# Interface mutations in a minibinder against a DUF5666 domain-containing protein

The target is a DUF5666 domain-containing protein from Gammaproteobacteria, or possibly one domain of it.

Target sequence: MLSKHLVKSVISAFLLTLLWLPDANAHHGWDWTEKQQTEMTGTITEVYIGPPHPRLMIETDTGRWQVDLGNPRQTLAAGFVEGEAKAGDTVLIRGHRSANKDERIIKAVRATINNKQYTFYPQLLQQD

Starting binder sequence: MSQEERDAELLRGMIKWLARHASKETGVSPEEMEQIFEEILRETLGGDVKASIEVLSRVLESAEIHRLFMRLVKEAVRRERAQ

All structures and binding effects described here are computed predictions, which only experiments could confirm.

## 1. Threonine 44 to alanine and histidine 66 to tyrosine

The parent, meaning the best design so far, is initially the starting binder, whose Thr44 in helix 2 touches target Leu16 and whose His66 in helix 4 touches target Pro51. The double mutant ranks about level with it and is not kept. Both replacements retain these partners, suggesting that neither contact needs the original polar group.

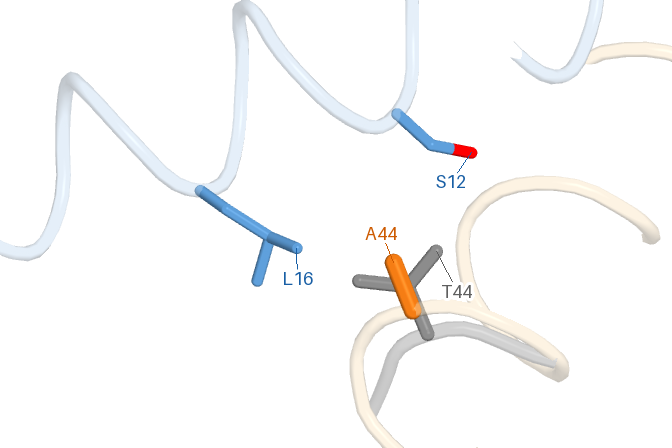
Threonine 44 to alanine, with the old side chain in gray, the new one in orange, and target Ser12 and Leu16 in blue. In every panel, a dashed line is a polar contact in that particular model; only those that persist from model to model count as bonds in the text.

## 2. Arginine 58 to tryptophan and valine 77 to tyrosine

Binder Arg58, in helix 3, hydrogen-bonds to the backbone of target Leu18 and Leu21, while binder Val77, in helix 4, meets target Val7. Predicted binding is essentially unchanged, and the parent stays. The tyrosine keeps the valine's partner, and the tryptophan lies along target Leu21 to Ala24, bonding to the Pro22 backbone. These loop contacts may compensate for the arginine's lost bonds.

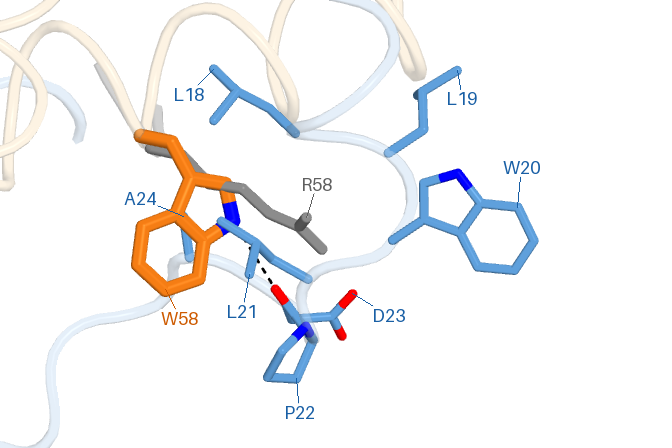
Arginine 58 to tryptophan, beside target Leu18 through Ala24.

## 3. Histidine 21 to methionine and arginine 79 to tryptophan

Binder His21, in helix 1, grazes target Ile49, and binder Arg79, in helix 4, rests on target Leu6. The mutant is expected neither to help nor to hurt and is set aside. Both new side chains only skim the target, so they probably bury little of their hydrophobic surface.

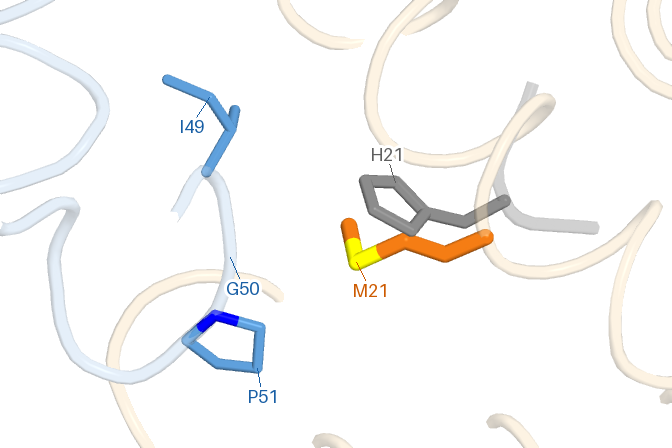
Histidine 21 to methionine, near target Ile49, Gly50 and Pro51.

## 4. Isoleucine 65 to lysine and glutamate 80 to lysine

In binder helix 4, Ile65 contacts target Phe14 and Leu18, while Glu80 hydrogen-bonds to target Ser3 and the backbone of His5 and Leu6. The mutant ranks alongside the parent, which is retained. Binder Lys65 keeps only target Leu18, and Lys80 touches target Lys4 without the former hydrogen bonds. The contacts do not explain why these losses are tolerated.

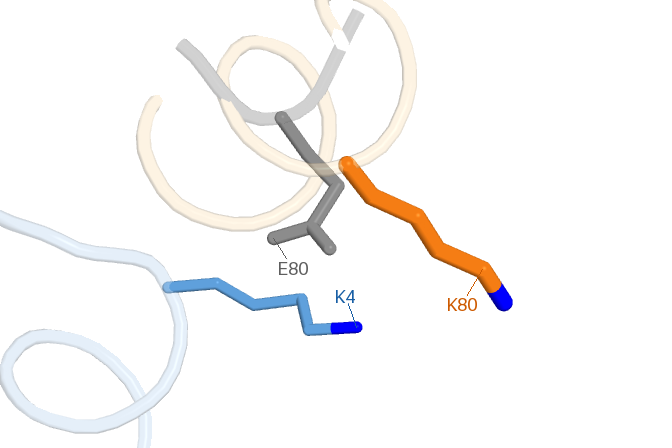
Glutamate 80 to lysine near target Lys4, with the old binder superimposed on the new pose.

## 5. Histidine 66 to tyrosine

Binder His66, which lies against target Pro51, now changes alone. There is no predicted gain or loss, so histidine stays. Tyrosine meets the same proline, consistent with either aromatic ring offering it a suitable flat face.

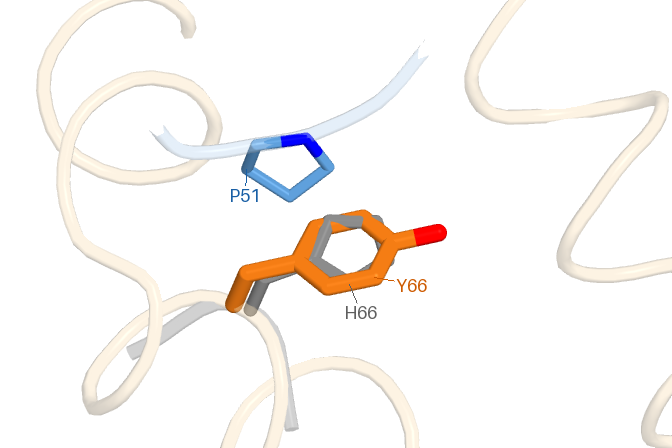
Histidine 66 to tyrosine, beside target Pro51.

## 6. Glutamate 43 to lysine and arginine 79 to methionine

Binder Glu43, in helix 2, forms a salt bridge with target Lys8, and binder Arg79 touches target Leu6. The mutant is equivalent by the score and is not adopted. The new lysine finds no steady partner, and the methionine only brushes target Ser3 and Val7. Binder Glu80 replaces Glu39 in pairing with target Lys4, hinting that the ion pairs here rearrange at little cost.

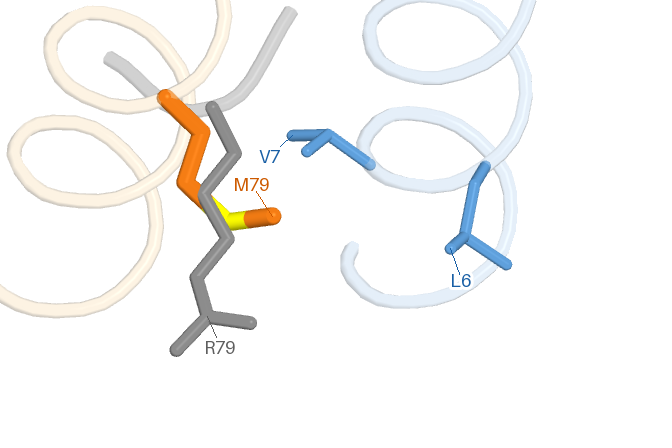
Arginine 79 to methionine, near target Leu6 and Val7.

## 7. Glutamate 32 to tryptophan and alanine 63 to glycine

Binder Glu32, in helix 2, scarcely reaches target Leu2, and binder Ala63, in helix 4, grazes target Pro51 and Pro52. The ranking hardly moves, and the parent stands. The tryptophan packs against target Leu2, Lys4 and Val7, while the glycine remains marginal. Either the added packing matters little, or glycine's poor helix propensity offsets it.

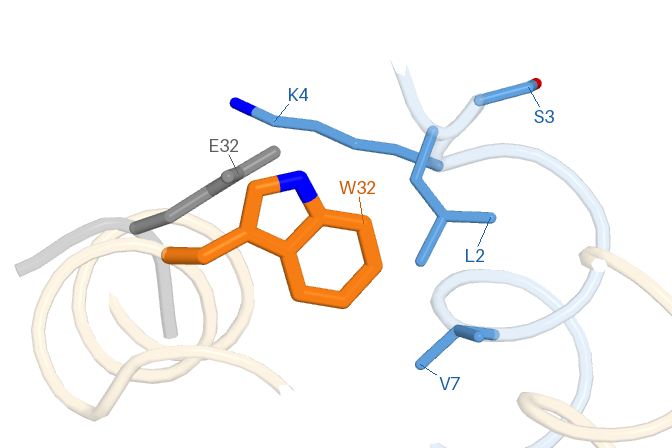
Glutamate 32 to tryptophan, with target Leu2, Ser3, Lys4 and Val7.

## 8. Glutamate 61 to asparagine and histidine 66 to tyrosine

Binder Glu61, in helix 3, contacts target Asn71 and Pro72, while binder His66 meets target Pro51. The pair is predicted to be neutral and is not carried forward. The tyrosine keeps its proline contact, but the shorter asparagine retains only target Asn71, suggesting that its reach to Pro72 is dispensable.

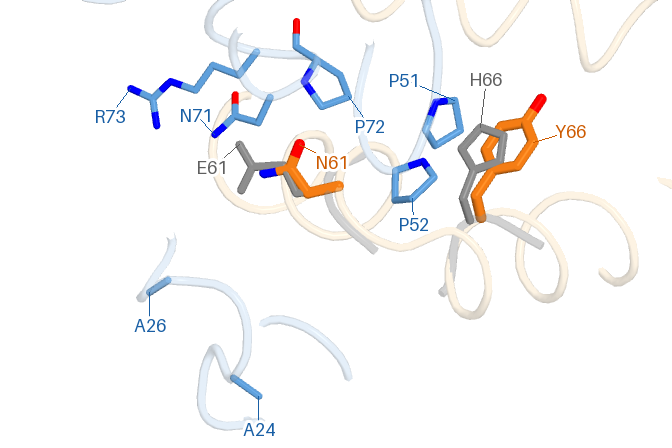
Glutamate 61 to asparagine and histidine 66 to tyrosine, near target Pro51, Pro52, Asn71, Pro72 and Arg73.

## 9. Methionine 14 to arginine

Binder Met14, in helix 1, rests against target Leu76. The mutation is predicted to weaken binding and is rejected. The mutant cannot be placed reliably on the target, so its contacts are unknown. Plausibly, a positive charge is poorly accommodated against a leucine and close to target Arg73.

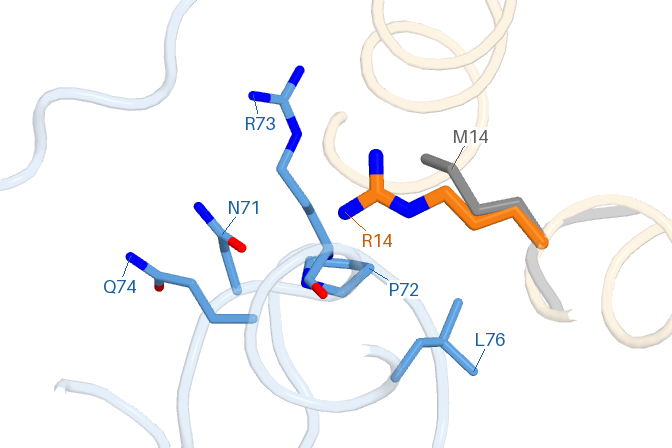
Methionine 14 to arginine, overlaid on the parent's pose near target Pro72, Arg73 and Leu76.

## 10. Valine 73 to leucine

Binder Val73, in helix 4, touches target Ile11. The mutant ranks about the same, leaving the parent in place. Leucine meets the same isoleucine, so this hydrophobic contact appears to accept a slightly larger side chain without rewarding it.

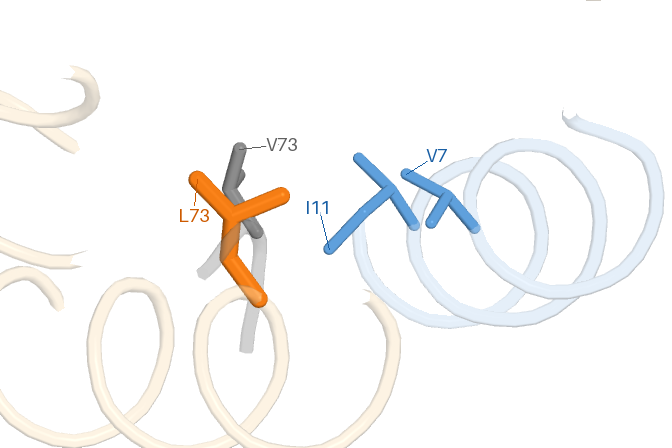
Valine 73 to leucine, beside target Val7 and Ile11.

## 11. Glutamate 39 to aspartate

Binder Glu39, in helix 2, forms salt bridges with target Lys4 and Lys8. Shortening it has no appreciable predicted effect, and glutamate is retained. Aspartate pairs only with target Lys8, which suggests that the bridge to Lys4 contributes little.

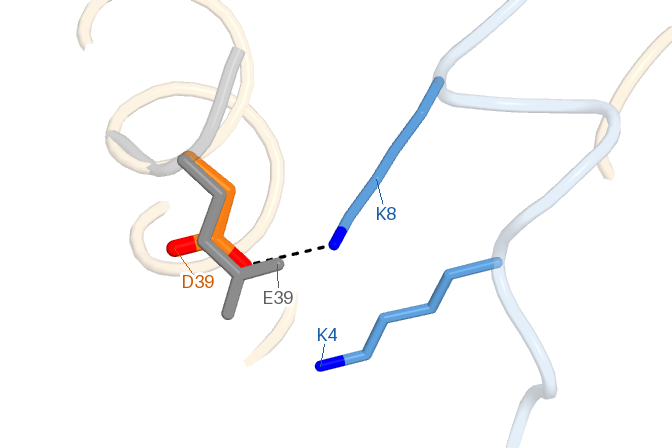
Glutamate 39 to aspartate, with target Lys4 and Lys8.

## 12. Tryptophan 17 to methionine

Binder Trp17, in helix 1, sits among target Ile49, Gly50, Pro72 and Leu76. The mutation is predicted to strengthen binding greatly, and this mutant becomes the parent. Methionine keeps all these partners and adds target Pro51, against which binder His21 and Leu60 now also settle. A slender, flexible hydrophobic chain probably fits this nonpolar patch better than a rigid indole, letting its neighbours close in.

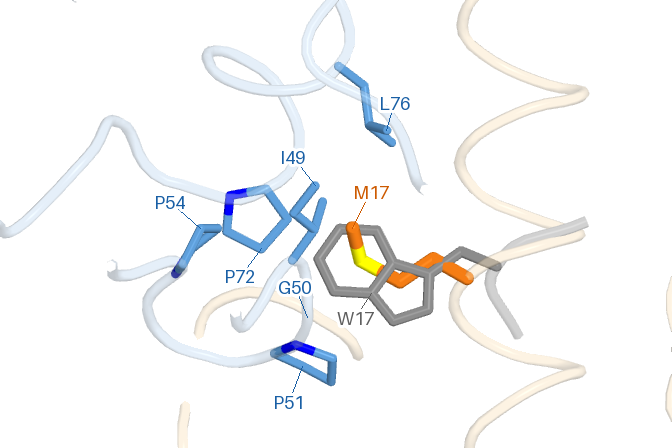
Tryptophan 17 to methionine, among target Ile49, Gly50, Pro51, Pro72 and Leu76.

## 13. Methionine 17 to tryptophan and isoleucine 36 to leucine

Binder Met17 occupies the patch around target Pro51 and Pro72, while binder Ile36, in helix 2, touches target Lys4. The mutant ranks far lower and is discarded. The tryptophan reaches target Pro54, but both it and binder Leu60 lose target Pro51; the new leucine adds target Lys8. Given the preceding mutant, position 17 is the likely cause, although the effect of binder Leu36 is not isolated.

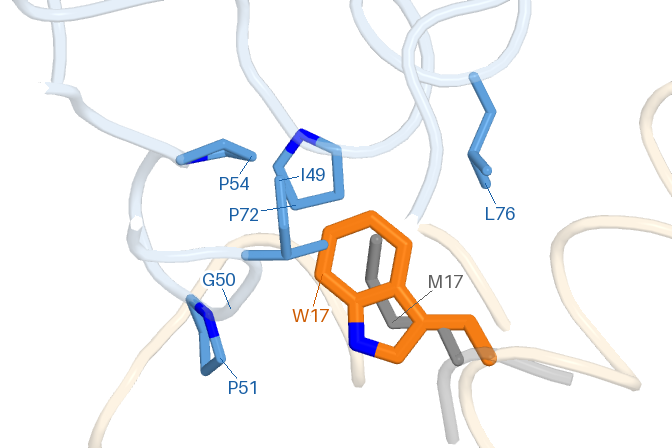
Methionine 17 to tryptophan, among target Ile49, Pro51, Pro54, Pro72 and Leu76.

## 14. Methionine 14 to leucine

Binder Met14 still contacts target Leu76 in the current parent. The mutant is comparable by the score and is not kept. Leucine preserves the contact, and the contrast with arginine suggests that nonpolar character matters more here than exact shape.

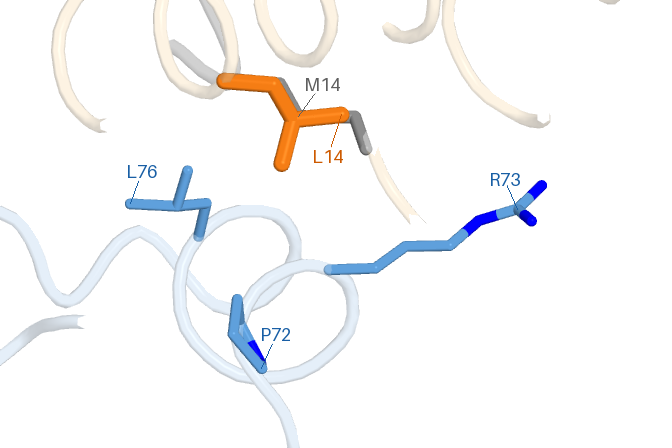
Methionine 14 to leucine, near target Pro72, Arg73 and Leu76.

## 15. Phenylalanine 37 to isoleucine

Binder Phe37, in helix 2, leans on target Ile11. Predicted binding holds steady, and the parent is unchanged. The smaller isoleucine makes no consistent target contact. The phenylalanine's contact also disappears in several earlier neutral mutants, so it is probably peripheral.

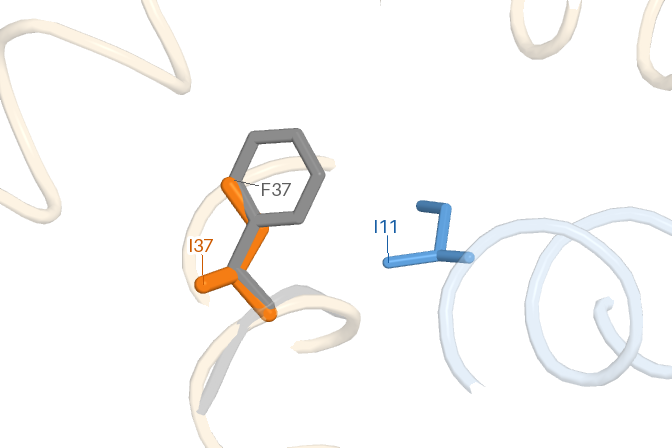
Phenylalanine 37 to isoleucine, near target Ile11.

## 16. Glutamate 43 to phenylalanine

Binder Glu43 pairs with the charge of target Lys8. The mutant ranks neither clearly higher nor lower and is set aside. The ring lies against target Lys8 and Ser12, so packing may replace the salt bridge, though the earlier tolerance of lysine suggests that this position simply demands little.

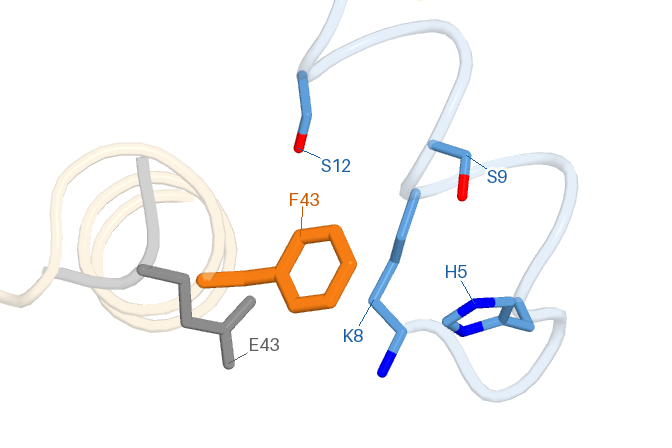
Glutamate 43 to phenylalanine, with target His5, Lys8, Ser9 and Ser12.

## 17. Valine 55 to proline

Binder Val55, in helix 3, contacts target Leu15 and Leu19. The mutation is expected to make little difference, and valine stays. Although proline often disrupts helices, its nonpolar ring keeps both leucine contacts in the model, which may explain the tolerance.

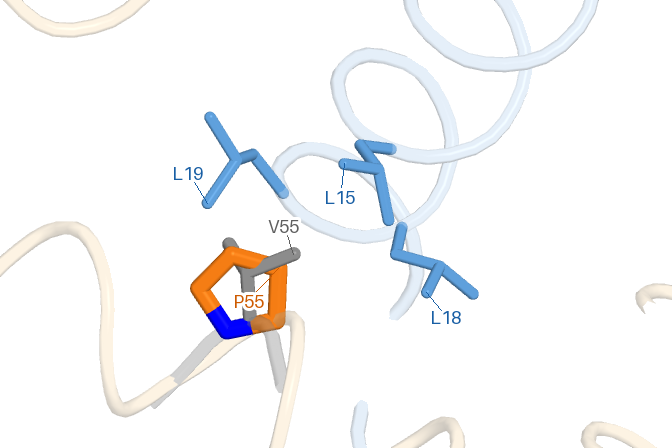
Valine 55 to proline, beside target Leu15, Leu18 and Leu19.

## 18. Glycine 13 to alanine and glutamate 61 to asparagine

Binder Gly13, in helix 1, hardly reaches target Leu76, while binder Glu61 touches target Asn71 and Pro72 and, in this parent, hydrogen-bonds to the Arg73 backbone. The result is a predicted gain, and both mutations are kept. The alanine packs against target Leu76; the asparagine loses target Pro72 but keeps the other interactions.

Alanine's methyl group may fill a small gap and stabilize the helix. Asparagine brings no gain in mutant 8, which points toward the alanine, but that background differs and neither mutation is tested alone.

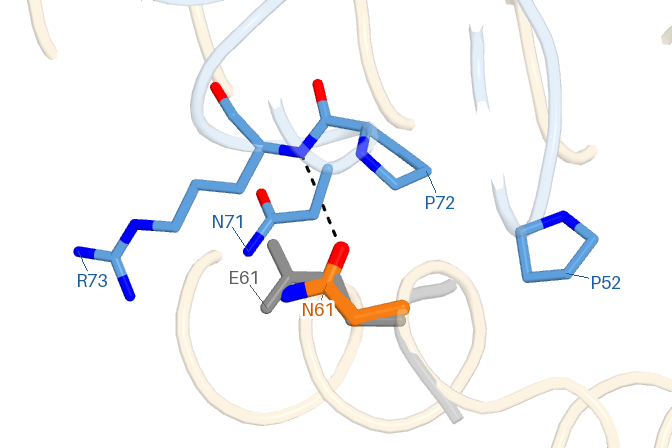
Glutamate 61 to asparagine, near target Pro52, Asn71, Pro72 and Arg73.

## What the predictions favor

The best design combines glycine 13 to alanine, tryptophan 17 to methionine and glutamate 61 to asparagine. It ranks far higher than the start, and its interface is confidently predicted.

Final binder sequence: MSQEERDAELLRAMIKMLARHASKETGVSPEEMEQIFEEILRETLGGDVKASIEVLSRVLNSAEIHRLFMRLVKEAVRRERAQ

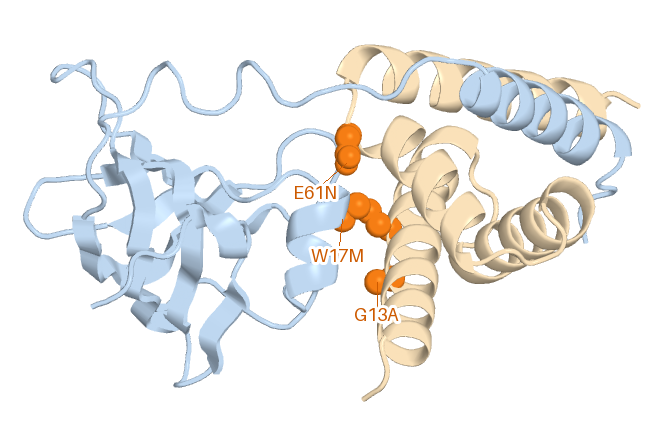
The final complex, with the target in pale blue, the binder in pale orange and side chains that differ from the start as orange spheres.

Two surfaces carry the modelled interface. Along the target helix bearing Val7, Ile11, Phe14 and Leu15, the binder presents hydrophobic Ile40, Val55, Phe69, Leu72 and Val73, flanked by acidic residues facing target lysines. The mutations tried along this surface offer no predicted gain, whether they add aromatic bulk or alter charge.

The sensitive surface is the patch formed by target Ile49 to Pro51, Pro72 and Leu76. Here the predictions favor flexible methionine at binder position 17, supported by His21 and Leu60, and a nonpolar methionine or leucine at 14. They also favor a small alanine at 13 together with a backbone-bonding asparagine at 61. The choices to avoid are bulky tryptophan at 17 and charged arginine at 14.